# Editing a nanobody against a YhcH/YjgK/YiaL family protein

The target was a YhcH/YjgK/YiaL family protein from Campylobacterales.

Target sequence: MAIITNIKYIQYFFNDSIALKYLYSVCKNGHKNQIRIFNLPLNSFKKEPITDNLFALEQNYITKSRADCFWESHKQYIDIQLHLSGIEQMEFNNINSFKISKPYDAARDLIIYEDNNYSNKIIMQKNDIAIFFPEDAHLGTAMYNKTPSNILKTVIKYPLRLWR

Starting nanobody, numbered sequentially along the chain: QVQLQESGGGLVQAGGSLRLSCAASGSDVDTYDMGWYRQAPGKQRELVAHSSVLDIIKYADSVKGRFTISRDNAKNTVYLQMNSLKPEDTAVYYCNAEFRFFYVEGIDYWGQGTQVTVSS

The two are predicted to dock like this:
């Protein structure tokens, strides 16, 4: 079940001290991890190792029309998404509410679903965190209020086998 | 844009080993899905080994247990370790990098290939 929270409260939801330290570091003004993300070119990402088993995908993009977004889920990784700048509309619901559009692509750890208007909508801003588990289909990159926004975000790919 | 240069091909006896290298320039390999493909004369190009941005690795059934794909991000290089080589492994081997960030379209970059010949 998805967790929608904020960097201030993230320690109540999991206790991996190394992952927490990374999340705090990207929020800390002047820290090398924050500077690296804020210097990303538009429409790019950087894969940043955290441990031998954990990494983050640090991203810079512009939100787009919801009609151009897609529904996805993952089997091997939990997404821990932390927003650093911009405003993004996201949607989520249980995978059981969806019809599969593209079957599991193991290399990309990705299932794509047909669009479904039966969803929970959230607005993600600076310091907001969304945790999506394998049962959480989610749609991101959508504009809030029909207004494009430049997003700076980091997504920890957290192996499901290591959760708890 | 990434440029790819393969090396390490050659002639080897059956049962032998080779290590292919794919040196990249212009971009970091860790932001690409990386793959090794091969093409024997008169055949279609086929996937040999694939390593995604998520470090998920896949091999063709014909090479499982014999070939290993790996990355060295410090050298911006991808390797294919080929052990227990068979005459049927004879082909031109190509390195591929695929960039997919927005899931709209994947952009492929290819090296020029390196010949591997396995003699009986």
């Amino acid at each position: 079940m998805a967790i929608i929270t904020n960097i201030k409260y993230i320690q109540y939801f999991f206790n991996d001290s190394i992952a927490l330290k990374y999340l705090y570091s990207v929020c800390k003004n002047g820290h090398k991890n924050q500077i690296r993300i804020f210097n990303l070119p538009l429409n790019s990402f950087k894969k940043e190792p955290i441990t031998d088993n954990l990494f983050a995908l640090e991203q810079n993009y512009i939100t787009k029309s919801r009609a151009d977004c897609f529904w996805e889920s993952h089997k091997q990784y939990i997404d821990i998404q932390l927003h650093l700048s911009g405003i993004e509309q996201m949607e989520f619901n249980n995978i059981n509410s969806f019809k599969i559009s593209k079957p599991y692509d193991a290399a990309r750890d990705l299932i794509i679903y047909e669009d479904n208007n039966y969803s929970n909508k959230i607005i993600m801003q600076k310091n907001d965190i969304a945790i999506f588990f394998p049962e959480d289909a989610h749609l991101g990159t959508a504009m809030y209020n029909k207004t494009p926004s430049n997003i700076l975000k980091t997504v920890i790919k957290y192996p499901l086998r290591l959760w708890r | 844009q990434v440029q790819l240069q393969e090396s390490g091909g050659g002639l080897v006896q059956a049962g032998g080993s080779l290590r292919l290298s794919c040196a990249a320039s212009g971009s970091d390999v860790d932001t690409y899905d990386m793959g090794w493909y091969r093409q024997a004369p008169g055949k279609q190009r086929e996937l040999v080994a694939h390593s995604s941005v998520l470090d998920i690795i896949k091999y063709a059934d014909s090479v499982k247990g014999r070939f290993t794909i790996s990355r060295d991000n410090a050298k911006n290089t991808v390797y294919l370790q080929m052990n227990s080589l068979k005459p049927e492994d004879t082909a031109v081997y190509y390195c591929n990098a695929e960039f997919r960030f927005f899931y709209v379209e994947g952009i492929d970059y290819w090296g020029q290939g390196t010949q591997v010949t396995v003699s009986s």

All structures and binding outcomes here were computed, and none was measured.

## K to M at position 58

Per the model, K to M at position 58 probably enhanced recognition of the target. This CDR2 lysine had made no lasting contact, whereas methionine lay against the target's loop residues A106 and A107. An uncharged, flexible side chain likely suited those small nonpolar residues, although binder S52 and I56 gave up some packing there. The mutant became the running best.

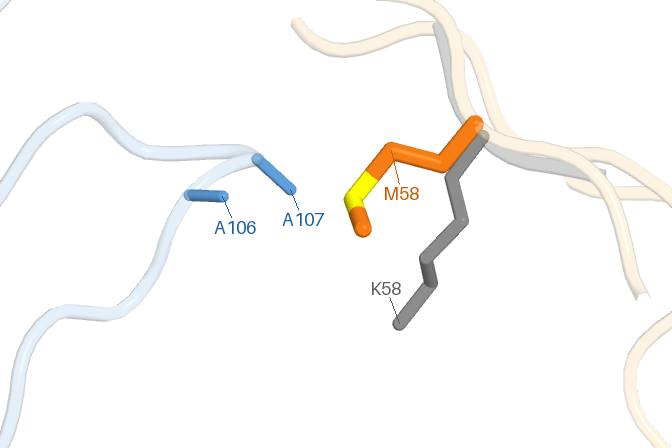
K to M at position 58 beside target A106 and A107, with the old side chain gray, the new one orange and target residues blue. Only one of the repeated predictions is pictured each time, with dashes for its possible hydrogen bonds; only those that persist from model to model count as bonds in the text.

## L to Y at position 54

With L to Y at position 54, predicted affinity sank far below the running best. The CDR2 leucine had nestled among target F55, Y77, R108 and K157, its backbone hydrogen-bonded to Y77. The mutant could not be placed reliably, so poor accommodation of the larger, more polar ring was only an inference. Leucine stayed.

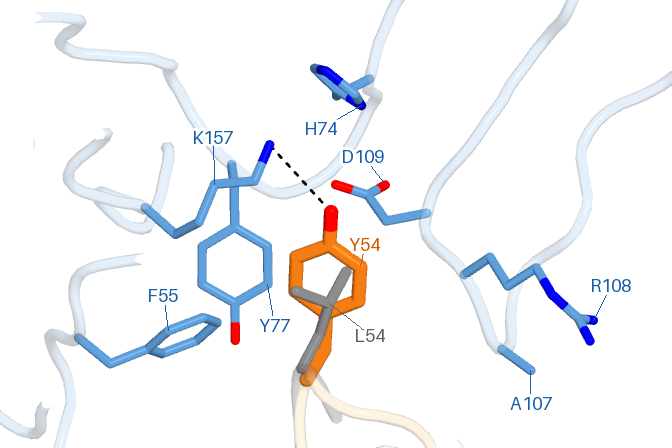
L to Y at position 54 among target residues including F55, Y77, R108 and K157.

## F to E at position 101

The mutant with F to E at position 101 was predicted to underperform the running best by a wide margin. The CDR3 phenylalanine had rested against target N43, S44 and Y61. No dependable binding arrangement emerged for glutamate, whose charge was presumably a poor substitute for a broad aromatic face. The edit was dropped.

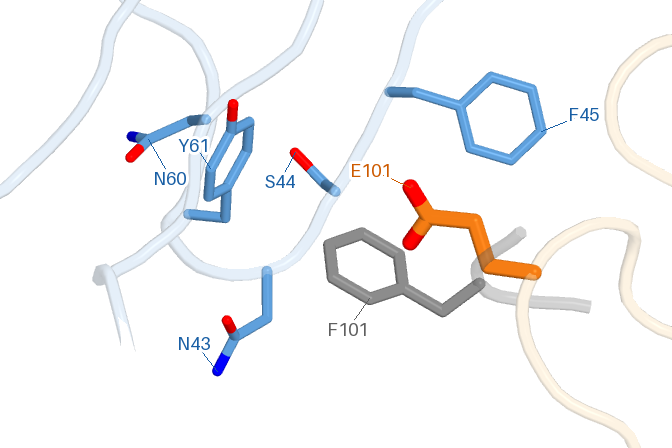
F to E at position 101, laid onto the earlier pose near target N43, S44, F45 and Y61.

## F to L at position 102

By the model's reckoning, F to L at position 102 gave a stronger binder than the running best. Phenylalanine had only grazed target Q59 and F70. Leucine settled against target Y61, and its backbone formed a hydrogen bond to target K64, suggesting that the smaller side chain let CDR3 seat more closely. This edit was carried forward with M58.

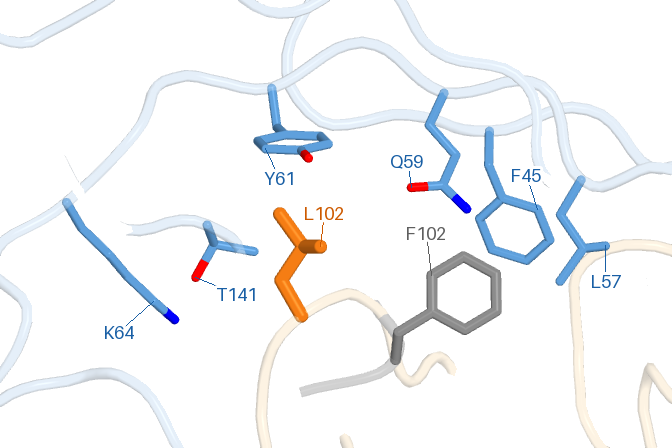
F to L at position 102 near target Q59, Y61, K64 and T141.

## L to P at position 54

According to the model, L to P at position 54 probably impaired recognition severely. Leucine had supplied both side-chain packing and a backbone hydrogen bond to target Y77. Proline restricts the backbone and lacks an amide hydrogen, so it may have disturbed both, but there was no trustworthy structure to check. Leucine was retained.

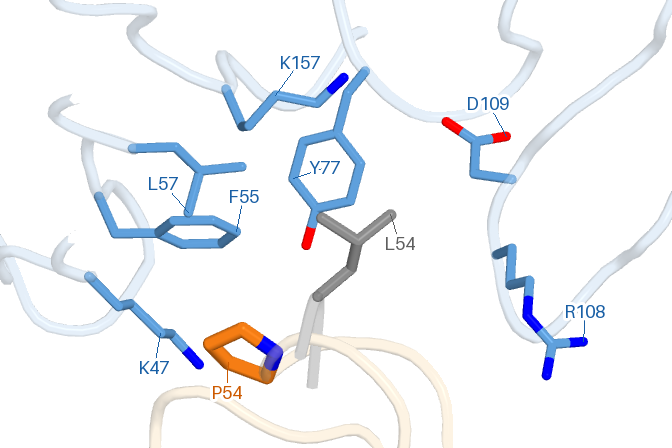
L to P at position 54, superimposed on the earlier pose among target F55, Y77, R108 and K157.

## F to L at position 101

After F to L at position 101, computed affinity fell below the running best. In that design, the ring had spanned target N43, S44, F45, Q59 and Y61. Leucine no longer reached Q59 or Y61, although binder L102 gained contact with target T141. Hydrophobicity alone seemed insufficient without the ring's reach, and phenylalanine stayed.

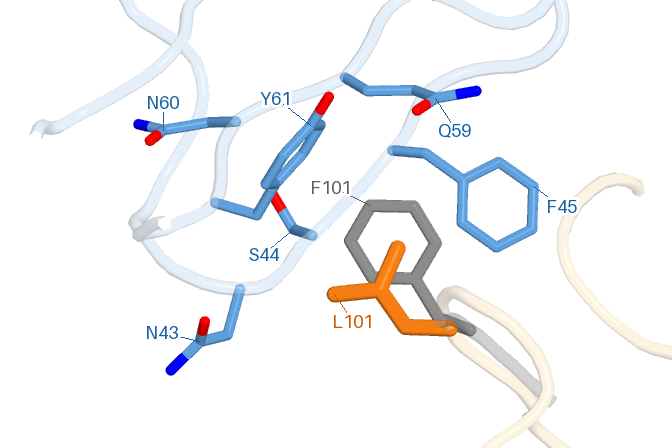
F to L at position 101 beside target N43, S44, F45, Q59 and Y61.

## S to N at position 52

With S to N at position 52, the binder greatly underperformed the running best in the prediction. Asparagine kept the CDR2 serine's hydrogen bond to the backbone of target A107 and added packing there. Despite other new contacts, target R108 lost its salt bridge with binder D33 and its contact with binder L54, while binder L102 lost its bond to target K64. Extra bulk may have shifted the wider interface. The edit was discarded.

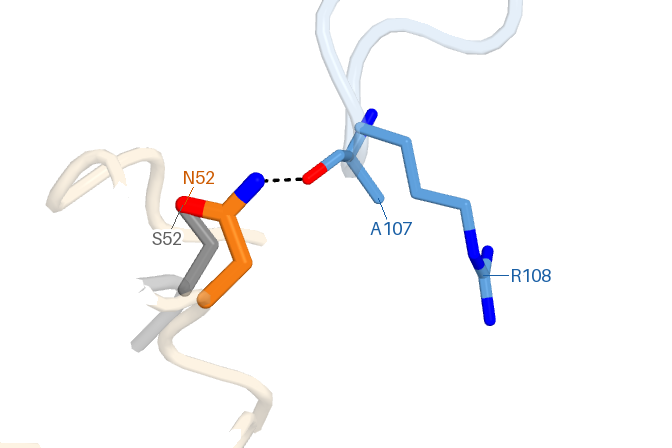
S to N at position 52 next to target A107 and R108.

## R to K at position 100

The model rated the mutant with R to K at position 100 a weaker binder than the running best. Both CDR3 side chains lay against target R108, so the close pairing of positive charges remained. Nearby, binder Y103 gained contacts, but L102 lost its bond to target K64 and binder V104 left target F70 and K102. The cost plausibly came from this loop rearrangement. Arginine stayed.

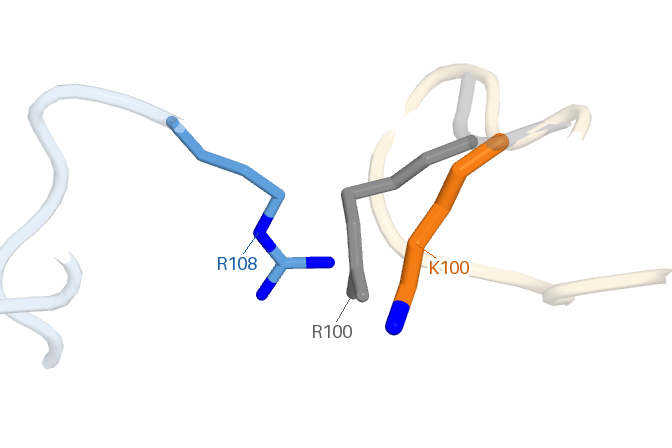
R to K at position 100 alongside target R108.

## S to G at position 52, D to N at position 55 and Y to F at position 103

Per the model, combining S to G at position 52, D to N at position 55 and Y to F at position 103 probably improved recognition. Glycine gave up serine's hydrogen bond to the backbone of target A107, but binder H50 took over that role and also packed against A107. Binder N55 replaced a salt bridge to target K47 with a hydrogen bond and added contact with target F55. Binder F103, like the tyrosine, only brushed target K64 and F70.

Binder L54 and R100 both stopped packing against target R108. The reorganized CDR2 may have fitted better, but no single edit could be credited. All three entered the running best.

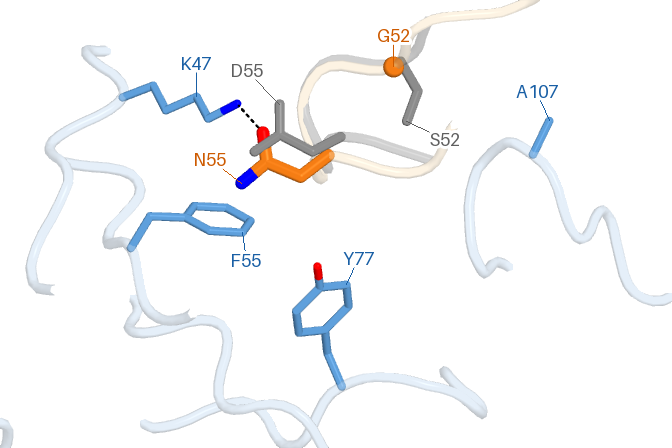
D to N at position 55 and S to G at position 52, with target K47, F55, Y77 and A107.

## F to I at position 101

With F to I at position 101, expected affinity dropped far below the running best. Of the ring's target partners, isoleucine kept only F45, and binder V104 also lost target K102. Branching close to the backbone probably left it even less able than leucine to cover this patch. Phenylalanine was kept.

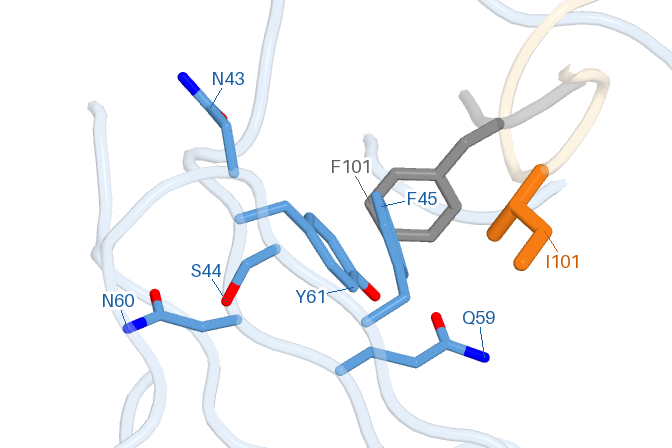
F to I at position 101 near target N43, S44, F45, Q59 and Y61.

## D to T at position 33, I to L at position 56 and F to I at position 103

The mutant combining D to T at position 33, I to L at position 56 and F to I at position 103 was predicted to underperform the running best. In CDR1, threonine still touched target R108 but could not form aspartate's salt bridge. Binder L56 kept target Q76 and A107 and added Y77 and D109, while binder I103 merely skimmed target F70. Binder H50 lost its hydrogen bond to target A107.

The lost polar interactions may have outweighed the added packing, though the edits' effects could not be separated. None was kept.

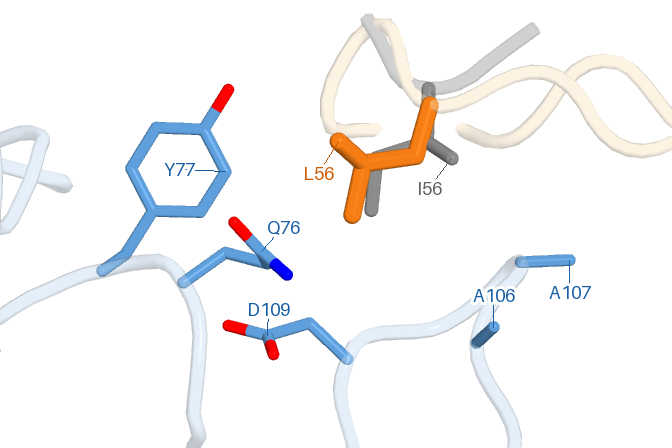
I to L at position 56 among target Q76, Y77, A107 and D109.

## F to P at position 103

By the model's estimate, F to P at position 103 made a weaker binder than the running best. Phenylalanine had touched target K64 and F70 only lightly, and proline had no stable partner. Neighbouring binder L102 lost its backbone bond to K64, suggesting that even a peripheral residue could matter through the shape of CDR3. The edit was set aside.

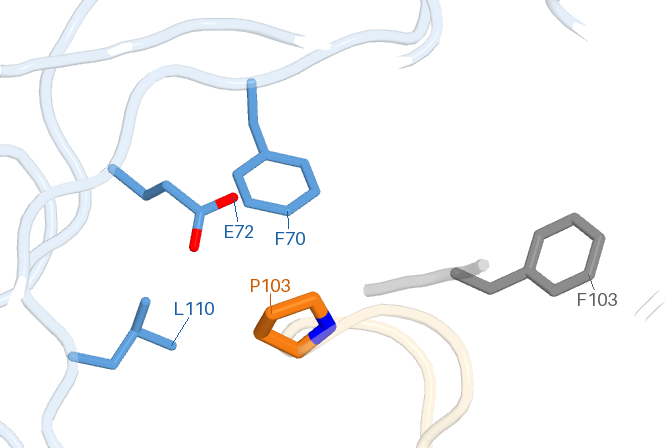
F to P at position 103, with the old binder laid onto the new pose near target F70, E72 and L110.

## T to A at position 31

In the model, T to A at position 31 probably left recognition intact. Both CDR1 residues leaned against target F45, so threonine's hydroxyl and extra methyl group appeared dispensable. With no clear gain, the running best kept threonine.

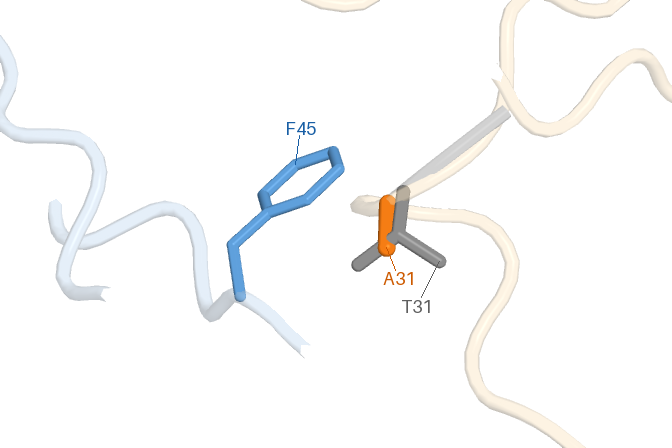
T to A at position 31 beside target F45.

## L to F at position 54, L to N at position 102 and E to G at position 105

Together, L to F at position 54, L to N at position 102 and E to G at position 105 sent predicted affinity far below the running best. Binder F54 retained leucine's contacts and added target L57 and D109. Binder N102 kept the backbone bond to target K64 but lost target Y61, and G105 forfeited a CDR3 salt bridge to target K102.

The CDR3 losses offered one explanation and crowding at position 54 another, but this mutant could not distinguish them. All three edits were dropped.

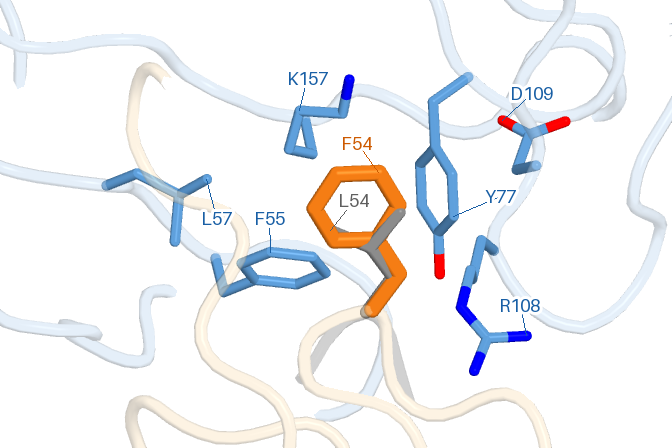
L to F at position 54 among target F55, L57, Y77, D109 and K157.

## E to K at position 98

With E to K at position 98, the modelled binder underperformed the running best. The CDR3 glutamate had formed a salt bridge with target R108, whereas lysine found no lasting partner. Binder D33 also lost its bridge to R108, and binder H50 and L102 lost their hydrogen bonds to the target. Reversing the charge likely unsettled the network around that arginine. Glutamate stayed.

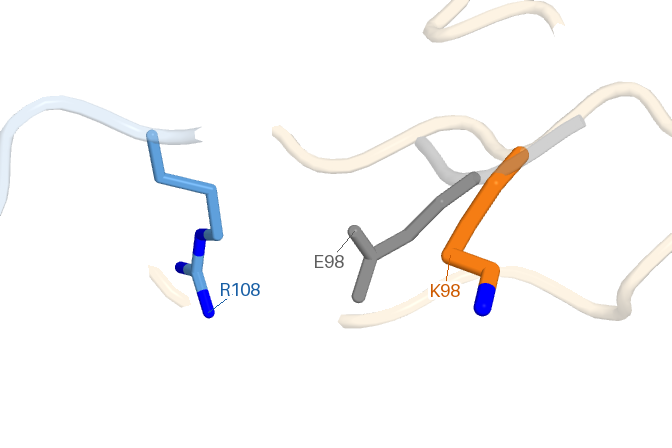
E to K at position 98 near target R108.

## G to D at position 52

By the model's reckoning, G to D at position 52 gave a much weaker binder than the running best. Glycine had made only glancing contact with target K47, and the mutant yielded no reliable complex. As with asparagine, a side chain larger than serine may have lacked room. Glycine remained.

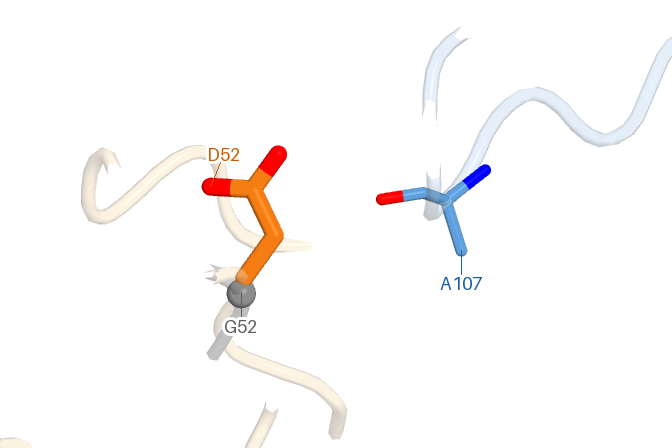
G to D at position 52, laid onto the earlier pose beside target A107.

## The overall best design

The best design carried M58, L102, G52, N55 and F103. It was predicted to bind far better than the starting nanobody, with a confidently modelled interface.

Final sequence: QVQLQESGGGLVQAGGSLRLSCAASGSDVDTYDMGWYRQAPGKQRELVAHSGVLNIIMYADSVKGRFTISRDNAKNTVYLQMNSLKPEDTAVYYCNAEFRFLFVEGIDYWGQGTQVTVSS

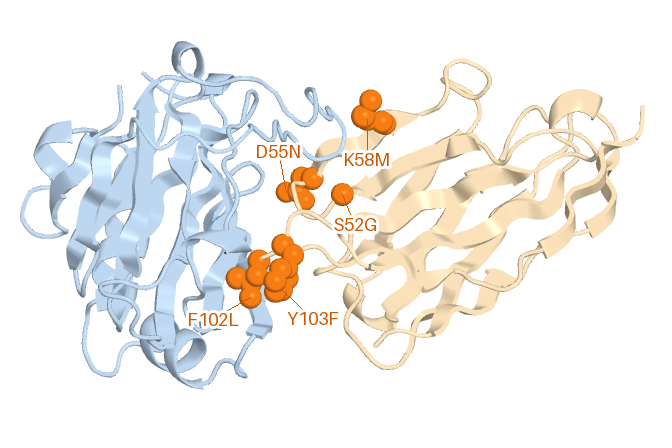
The whole final complex, with the target pale blue, the binder pale orange and side chains that differ from the start as orange spheres.

## What this target wanted from a binder

In CDR3, the predictions favored an aromatic ring at position 101, spanning the target strands around F45 and Y61. Beside it, they favored leucine at 102, with its side chain against target Y61 and its backbone bonded to target K64. In CDR2, they favored leucine at 54 near target F55, Y77 and K157, methionine at 58 against target A106 and A107, and a small residue at 52. G52, N55 and F103 were supported only as a set.

The favored design also met the target's positive charges with acidic side chains: binder D33 and E98 paired with target R108, and binder E105 with target K102. Of these, only E98 was edited alone.

The predictions argued against tyrosine or proline at binder position 54, asparagine or aspartate at 52, and glutamate, leucine or isoleucine at 101. They also disfavored lysine at 98 or 100 and proline at 103. Across these mutants, added packing often failed to make up for disturbing the salt bridges to target R108 or the backbone bond to target K64.